A minibinder against a ribonuclease H

The starting design was a 71-residue minibinder that laid two helices and two strands against ribonuclease H from Candidatus Babeliales. All structures here were computed, and every effect on binding was a judgment from a modelled interface rather than a measurement.

Target sequence: MKQMSLWDTPHVEKQEEQVVSWRLFIDGASKNNPGPAASGFVLFKNKEIICRQGFYLGIKTNNQAEYYALVLGIFFAKKYIKKTELLTIISDSQLLVRQMTGIYKVKDAGLRQLKDLSALWLRGYTFRVEHVLREYNKLADEMANRGVEKKISLPQEFLDCLKDHEITI

Starting design: QEEEEELDLFANFIVLYTFDIVKPDGTPLTLRIVYPRNATPKQIKALEKFAEEMQEEFKEKAKNGDLIIRQ

A model of the two together, with the target as the first chain:
Amino acid sequence: MKQMSLWDTPHVEKQEEQVVSWRLFIDGASKNNPGPAASGFVLFKNKEIICRQGFYLGIKTNNQAEYYALVLGIFFAKKYIKKTELLTIISDSQLLVRQMTGIYKVKDAGLRQLKDLSALWLRGYTFRVEHVLREYNKLADEMANRGVEKKISLPQEFLDCLKDHEITI
Amino acid sequence: QEEEEELDLFANFIVLYTFDIVKPDGTPLTLRIVYPRNATPKQIKALEKFAEEMQEEFKEKAKNGDLIIRQ
Repeated sequence: MKQMSLWDTPHVEKQEEQVVSWRLFIDGASKNNPGPAASGFVLFKNKEIICRQGFYLGIKTNNQAEYYALVLGIFFAKKYIKKTELLTIISDSQLLVRQMTGIYKVKDAGLRQLKDLSALWLRGYTFRVEHVLREYNKLADEMANRGVEKKISLPQEFLDCLKDHEITI
Repeated sequence: QEEEEELDLFANFIVLYTFDIVKPDGTPLTLRIVYPRNATPKQIKALEKFAEEMQEEFKEKAKNGDLIIRQ
């Protein structure tokens, strides 16, 4: 078995020159996978919650809900962040994280459209991805659950953006 | 008070591993595996296992020329 030598590699991060740090927690939930599903996110500016939302998606798989949480989170975050400010996208989905790095391909055409949209919307922004255990993503999970429970409709502006990119929800 | 403590935990994650790569499309990406200060040894061990899996997957892709691992 190969050793984990990358852990010992010294400093791989750029020196902190940014005064503002944004953290975007995302989570998708589907009751039966597929089933009634929702996407939730929570956006922090430093230690302050700036925006948190949960949205009902109708019948979706868990992985679909995760990708919608990613694009919805970015859609709202871009209303606040500057391109020079660091955005950290935080997910408890090992599959999503693997697909964002490119080590797993996204074979589903619909999910690939969402992944490509997220990349397009992040173009020019400084960002990184973090993985946490789901026990530490409870705020985003709460927002997703609220989206299912209250059947909170997706914003029309977001739906119009999806249509402009030929993405069917 | 519980909400304030919980927000502090989310604001102060500890970095277990950092992976810096160049994705197959040529763009850089930093991935970090993180946990709060109150994570249990069992939870940290689970993250270590995931990190080991990711490292092996990155090494395999790098051998095939499908991505670049940066330091």

The binder's second strand paired with a target strand, with Thr30, Arg32 and Val34 making backbone hydrogen bonds along the target's Val129 and His131. In the binder's first helix and the following loop, Leu7 touched target Phe44, Phe10 met target Tyr136 and Leu139, and Phe13 lay on target Phe25 and Val132. The binder's second helix ran from target Leu133 and Tyr136 past Gln94 to Ile103, and its Glu53 and Glu57 formed salt bridges with target Arg98. Each trial mutated the running best binder, initially this design.

Trial 1, Ile33→Asn + Lys59→Glu, was predicted to destabilize the complex greatly. Both side chains at position 33 only grazed target His131, and Glu59 barely reached target Met4, so the contacts explained little. Asparagine is polar and a poorer strand former than isoleucine, so it may have unsettled the pairing strand. The starting design remained the running best.

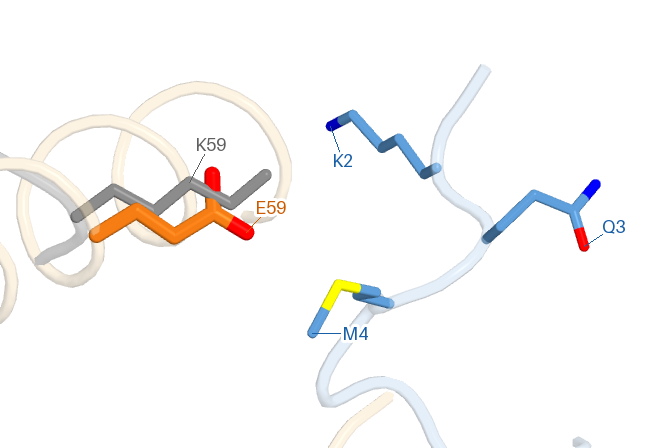
Lys59→Glu near target Lys2, Gln3 and Met4, with the old side chain gray, the new one orange and target residues blue. These views use one predicted model apiece and draw its polar contacts as dashes; the text counts only contacts that most of the models share.

Trial 2, Leu47→Lys + Ala51→Arg, was predicted to be very harmful. In the second helix, Lys47 kept leucine's contact with target Leu133 and added hydrogen bonding to target His131, while position 51 stayed off the target. However, binder Gln43 lost its hold on target Tyr136, and binder Phe13 left target Phe25. Fitting long, charged side chains here may have cost more than the new bonding returned.

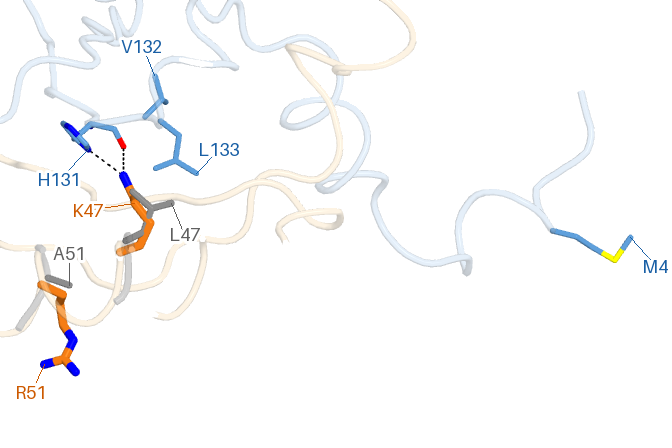
Leu47→Lys + Ala51→Arg near target His131, Val132 and Leu133.

Trial 3 combined Leu16→Val + Leu29→Met + Phe50→His + Gln55→Val, and the prediction was a large destabilization. His50 hydrogen-bonded to target Gln94 and His131 but gave up phenylalanine's packing against target Arg98. Met29 kept target Thr101 while trading Phe127 for Met100. Positions 16 and 55 had no lasting target contact. Poorer nonpolar packing at 29 or 50 was a plausible cause, though neither was tested alone.

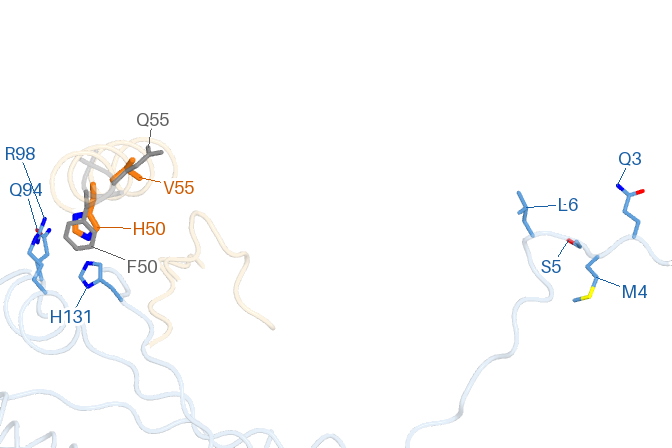
Phe50→His + Gln55→Val with target Met4, Gln94, Arg98 and His131.

In trial 4, Glu6→Met + Arg32→Trp + Val34→Ile + Lys63→Arg was predicted to be harmful. Met6 gained packing on target Phe25, Phe44 and Leu139, Ile34 added target Val132, and position 63 stayed clear. Trp32 preserved the strand pairing and removed a positive charge near target Arg128, but forfeited the salt bridge to target Glu130. The binder also shifted, and its Phe13 came off target Phe25 and Val132. These losses may have outweighed the added packing.

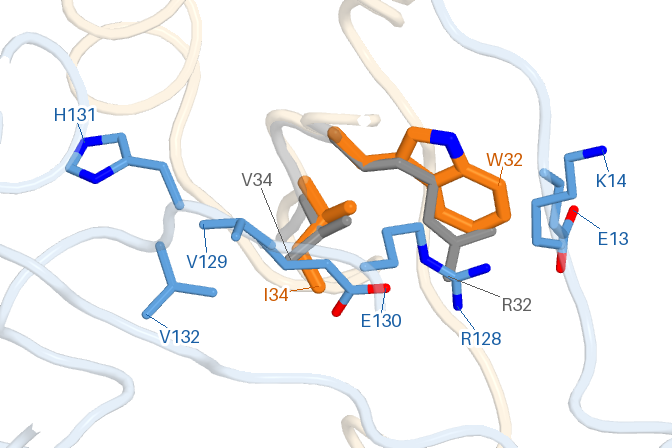
Arg32→Trp + Val34→Ile beside target Lys14 and the strand from Arg128 to Val132.

Trial 5, Leu16→Phe + Phe50→Pro, was predicted to destabilize the complex severely. Position 16 again made no steady contact. Where Phe50 had covered target Gln94, Arg98 and His131, proline merely brushed Gln94, and binder Gln43 lost its packing on target Leu133 and Tyr136. Proline cannot donate a helical backbone hydrogen bond, so it probably disturbed the second helix as well as removing surface.

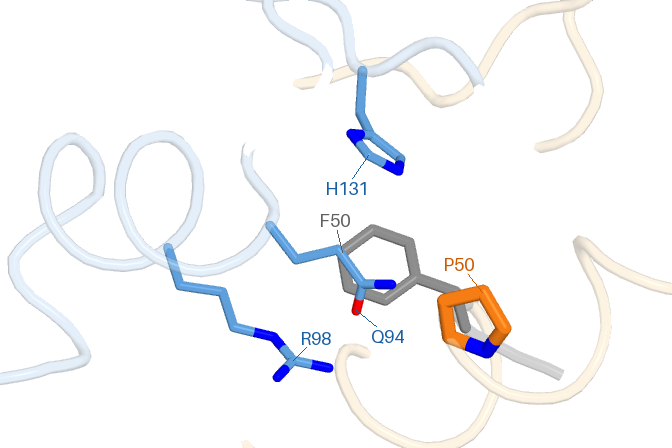
Phe50→Pro facing target Gln94, Arg98 and His131.

Trial 6 introduced Asp20→Trp + Glu56→Trp, a pair predicted to be harmful. Neither position held steadily to the target before or after. Elsewhere, binder Lys23 and Lys61 gained hydrogen bonds to the target backbone, and Lys23 approached the like charge of target Lys115. These changes offered no clear explanation, and the starting design still stood.

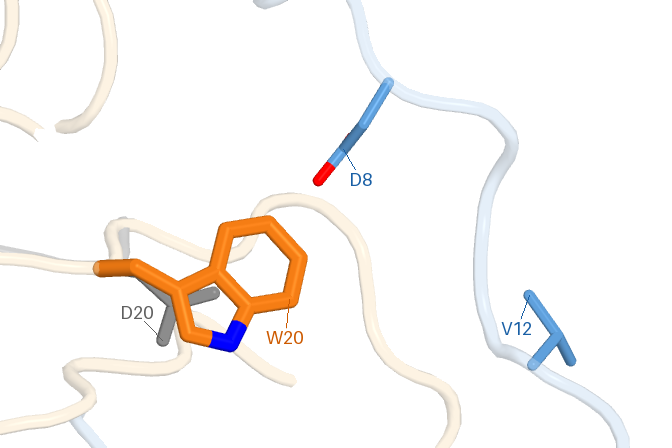
Asp20→Trp with target Asp8 and Val12.

Trial 7, Glu6→Ile + Phe10→Met, was predicted to stabilize the complex. In the first helix, Met10 kept the backbone hydrogen bond to target Arg23 and the packing on target Leu139, but exchanged target Tyr136 for Phe25 and Phe44. Flexible methionine may have fitted this aromatic patch better than a rigid ring. Glu6 had only grazed target Lys138 and Ile6 made no steady contact, though an indirect contribution remained possible. Both mutations entered the running best.

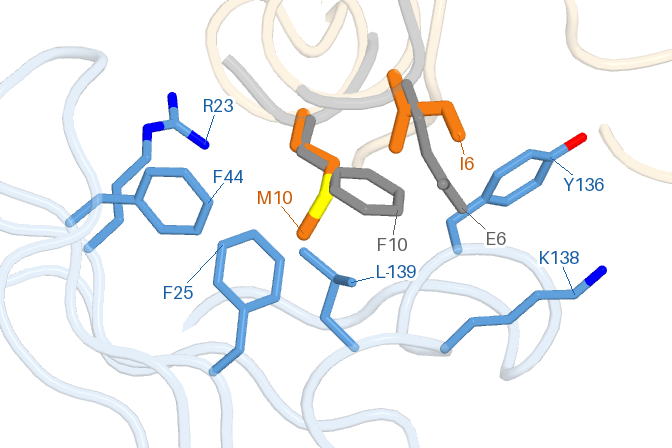
Glu6→Ile + Phe10→Met near target Phe25, Phe44, Tyr136 and Leu139.

Trial 8, Arg32→Leu + Leu47→Met + Glu53→Ile + Glu57→Leu, was predicted to be very harmful. The variant could not be placed reliably, so its contacts were unknown. It altered a residue resting on target Leu133 and removed the charges that had linked binder Arg32 to target Glu130, and binder Glu53 and Glu57 to target Arg98. Losing those salt bridges together was a likely cause.

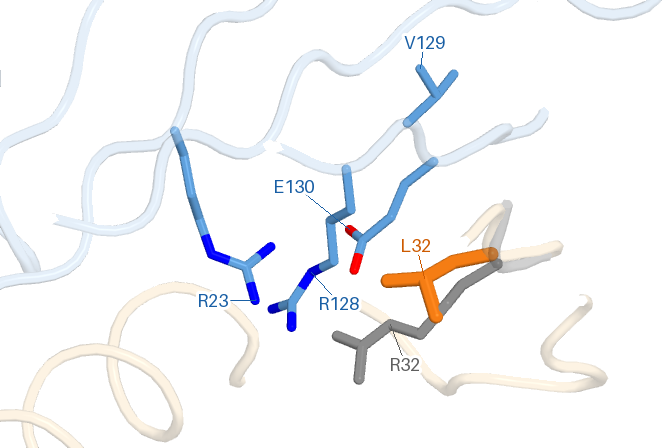
Arg32→Leu near target Arg128, Val129 and Glu130, with the variant overlaid on the earlier design's pose.

For trial 9, Lys23→Leu + Phe58→His, the prediction was a much less stable complex. Both original residues had leaned on target Thr101. Leu23 scarcely reached it, His58 retained only target Ile103, and binder Met54 slipped off target Arg98. Thinner coverage around Thr101, combined with a more polar ring against Ile103, may have been responsible.

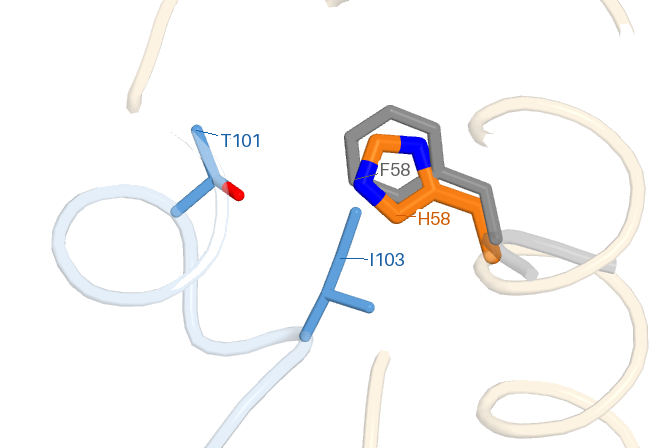
Phe58→His beside target Thr101 and Ile103.

Trial 10, Leu7→Ile + Lys23→Ile + Ile33→Phe + Phe50→Ile, was predicted to be helpful. Ile7 maintained contact with target Phe44 and Ile49, as did Ile23 with target Thr101. Phe33 now packed against target His131, which isoleucine had hardly touched, while the smaller Ile50 kept only target Gln94. One aromatic ring thus seemed to take over His131 from another. Binder Ile6 and Ala11 also gained packing on target Leu139 and Phe44, respectively, and binder Asn12 hydrogen-bonded to target Lys47. No single mutation could be credited, and all four were carried forward.

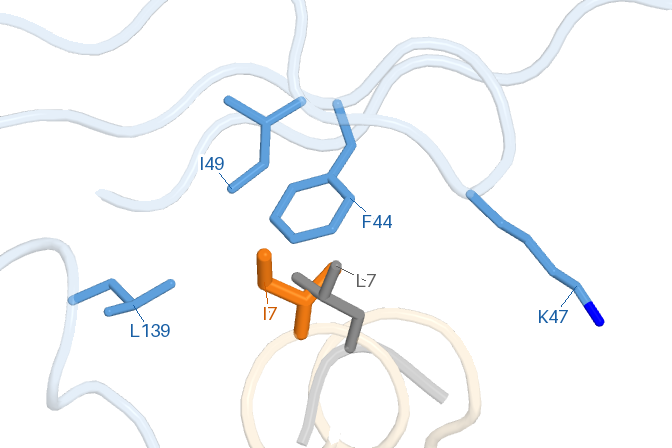
Leu7→Ile near target Phe44, Lys47, Ile49 and Leu139.

Trial 11, Ala11→Val + Leu31→Ile, was predicted to leave stability about unchanged. Val11 added packing and a backbone hydrogen bond to target Arg23, but binder Asn12 lost its bond to target Lys47. Ile31 moved from target Val97 and Val129 to Thr101, and binder Leu29 lost some packing. Gains and losses may have cancelled, and neither mutation was kept.

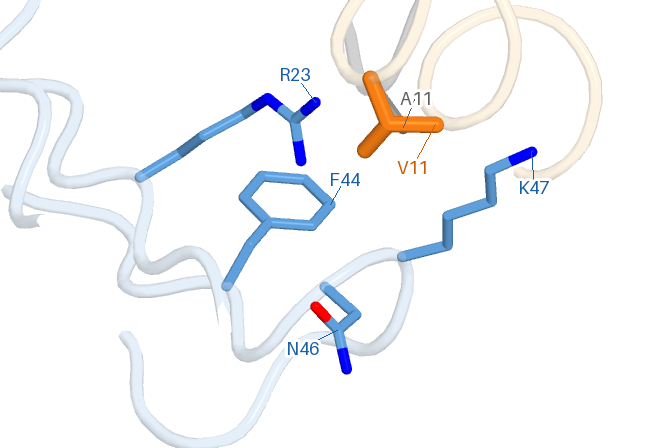
Ala11→Val near target Arg23, Phe44 and Lys47.

Trial 12 brought Phe13→His + Glu53→Val + Met54→Ala + Leu67→Met and was predicted to destabilize the complex sharply. No trustworthy placement emerged, leaving only the old contacts as clues. Phe13 had lain on target Phe25, Val132 and Tyr136, Glu53 had paired with target Arg98, and Met54 had spanned target Gln94, Val97, Arg98 and Ile103. Leu67 had only skimmed target Thr101. The variant probably weakened separate patches at once.

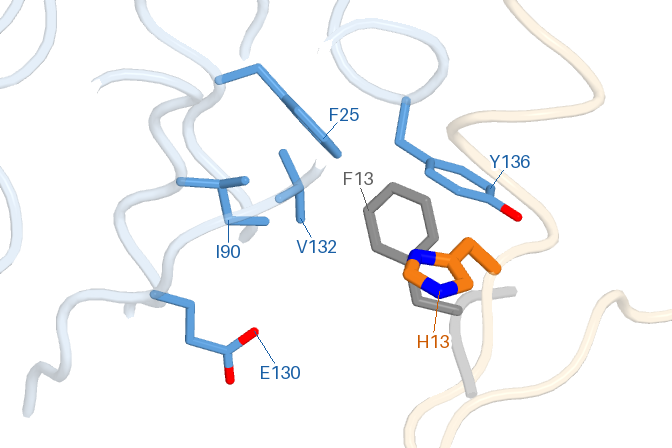
Phe13→His with target Phe25, Val132 and Tyr136.

Trial 13, Pro36→Tyr + Gln43→Trp, was predicted to be harmful. Both new rings kept packing on target Tyr136, and Trp43 also reached target Glu135, but glutamine's hydrogen bond to Tyr136 disappeared. The binder shifted, and its Ile7, Met10 and Ala11 lost target Ile49, Leu139 and Phe44, respectively. Extra bulk around Tyr136 may have displaced the first helix.

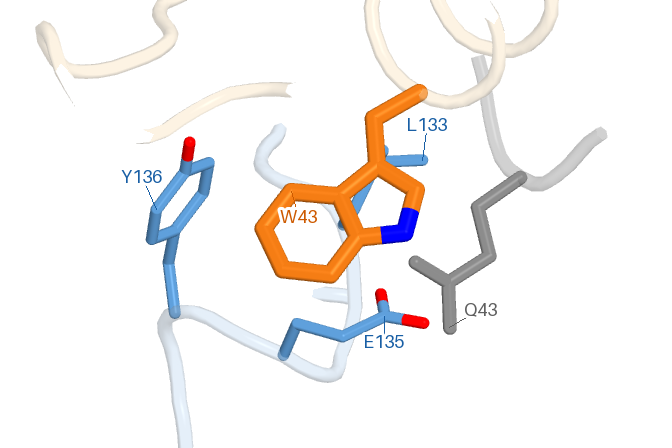
Gln43→Trp beside target Leu133, Glu135 and Tyr136.

In trial 14, Ile7→Leu + Ala11→Val + Val22→Thr + Pro24→Lys was predicted to be harmless, with no clear gain. Leu7 covered target Phe44 and Ile49 as isoleucine had, and Val11 again engaged target Arg23 while binder Asn12 lost its hydrogen bond. Position 22 stayed off the target, and Lys24 gave up proline's contact with target Gly102, suggesting that this loop contact was dispensable. The running best was unchanged.

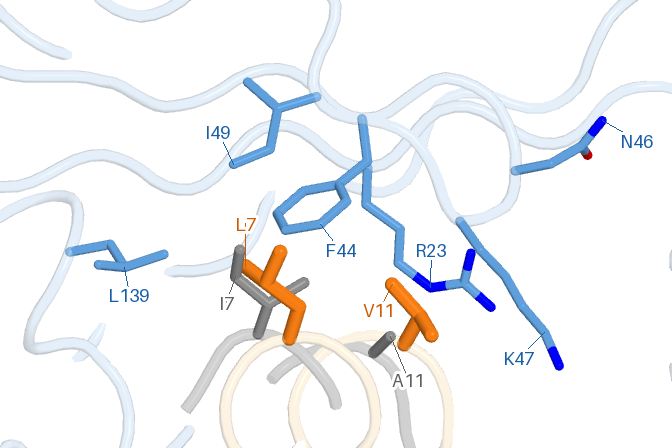
Ile7→Leu + Ala11→Val near target Arg23, Phe44, Lys47 and Ile49.

Trial 15, Leu29→Gln + Glu57→Phe, was predicted to do substantial harm. Gln29 held target Thr101 but lost the nonpolar Phe127 and Val129. Phe57 rested on target Ile103 and Tyr104 but lacked glutamate's salt bridge to target Arg98. Either mismatch could have mattered: a polar amide at a hydrophobic patch, or an uncharged ring where the target offered a charge.

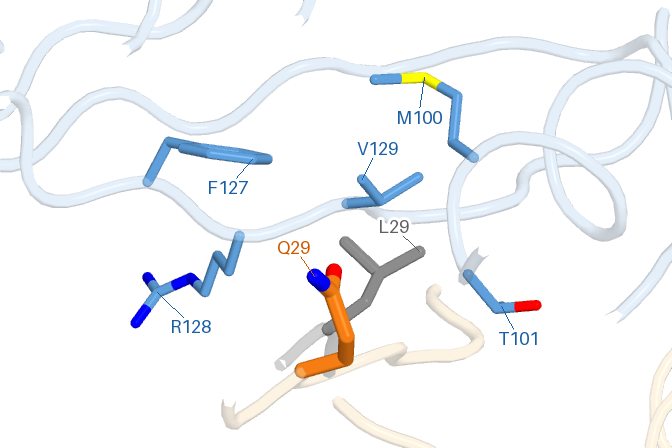
Leu29→Gln near target Thr101, Phe127 and Val129.

Trial 16 combined Met10→Gln + Ala11→Val + Ile50→Phe + Phe58→Leu, with essentially no predicted change in stability. Gln10 lost target Phe44 but kept Phe25 and Leu139 and hydrogen-bonded to the backbone of target Tyr136. Val11 reached target Arg23, and Phe50 spread over target Gln94, Val97, Arg98 and His131. Leu58 retained only target Ile103, as His58 had, so losing this position's contact with target Thr101 was tolerable here, perhaps offset by the gains. None of these mutations was adopted.

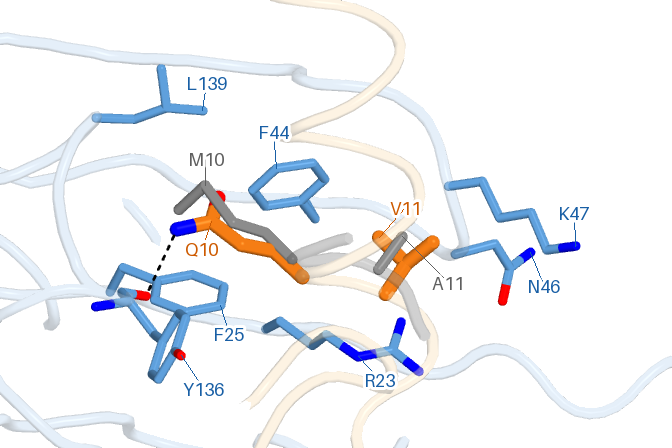
Met10→Gln + Ala11→Val near target Arg23, Phe25, Phe44 and Tyr136.

Trial 17, Ile7→Gly + Phe58→Trp, was predicted to destabilize the complex. Trp58 kept the packing on target Thr101 and Ile103 and added a hydrogen bond to Thr101. Gly7, however, lost target Ile49 and barely met Phe44. Binder Met10, Ala11 and Asn12 also shed contacts, although binder Asp8 gained a salt bridge to target Lys47. Glycine, which lacks a side chain and favors helices poorly, seemed the likelier cause.

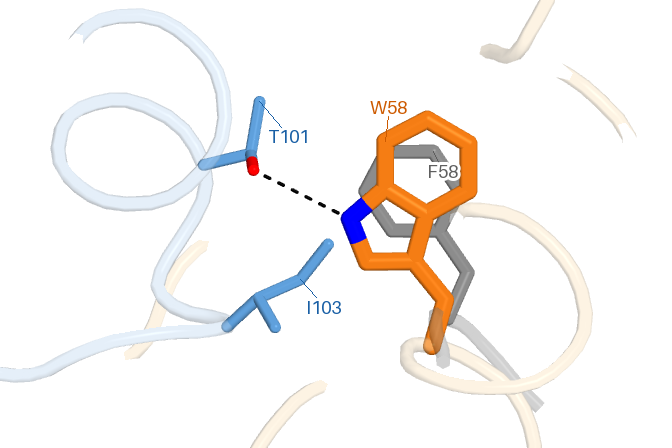
Phe58→Trp beside target Thr101 and Ile103.

The best design overall came from trial 10 and carried Glu6→Ile + Leu7→Ile + Phe10→Met + Lys23→Ile + Ile33→Phe + Phe50→Ile. It was predicted to form a more stable complex than the starting design, with a confidently modelled interface.

Final design: QEEEEIIDLMANFIVLYTFDIVIPDGTPLTLRFVYPRNATPKQIKALEKIAEEMQEEFKEKAKNGDLIIRQ

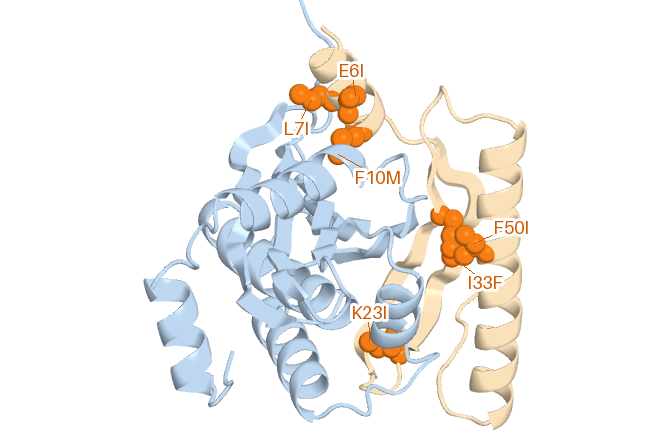
The whole final complex, with the target pale blue, the binder pale orange and side chains that differ from the start as orange spheres.

The predictions favored a binder that paired its strand at positions 30 to 34 with target Val129 and His131 and surrounded that pairing with nonpolar packing. The target patch of Phe25, Phe44, Ile49 and Leu139 suited isoleucine or leucine at binder position 7, methionine at 10 (with glutamine tolerated in one combination) and phenylalanine at 13. The surface around target Thr101, Ile103 and Phe127 suited binder Ile23, Leu29, Met54 and phenylalanine or leucine at 58. Near target His131 and Gln94, the favored arrangement was binder Phe33 with isoleucine or phenylalanine at 50.

The predictions also favored keeping polar partners matched: binder Arg32 with target Glu130, binder Glu53 and Glu57 with target Arg98, and binder Gln43 with target Tyr136. They disfavored hydrophobic replacements for those residues, polar side chains at binder positions 29, 33, 47 and 50, histidine at 13 or 58, and proline or glycine at helical contact sites. Because every trial changed several residues, these preferences remained inferences from combinations.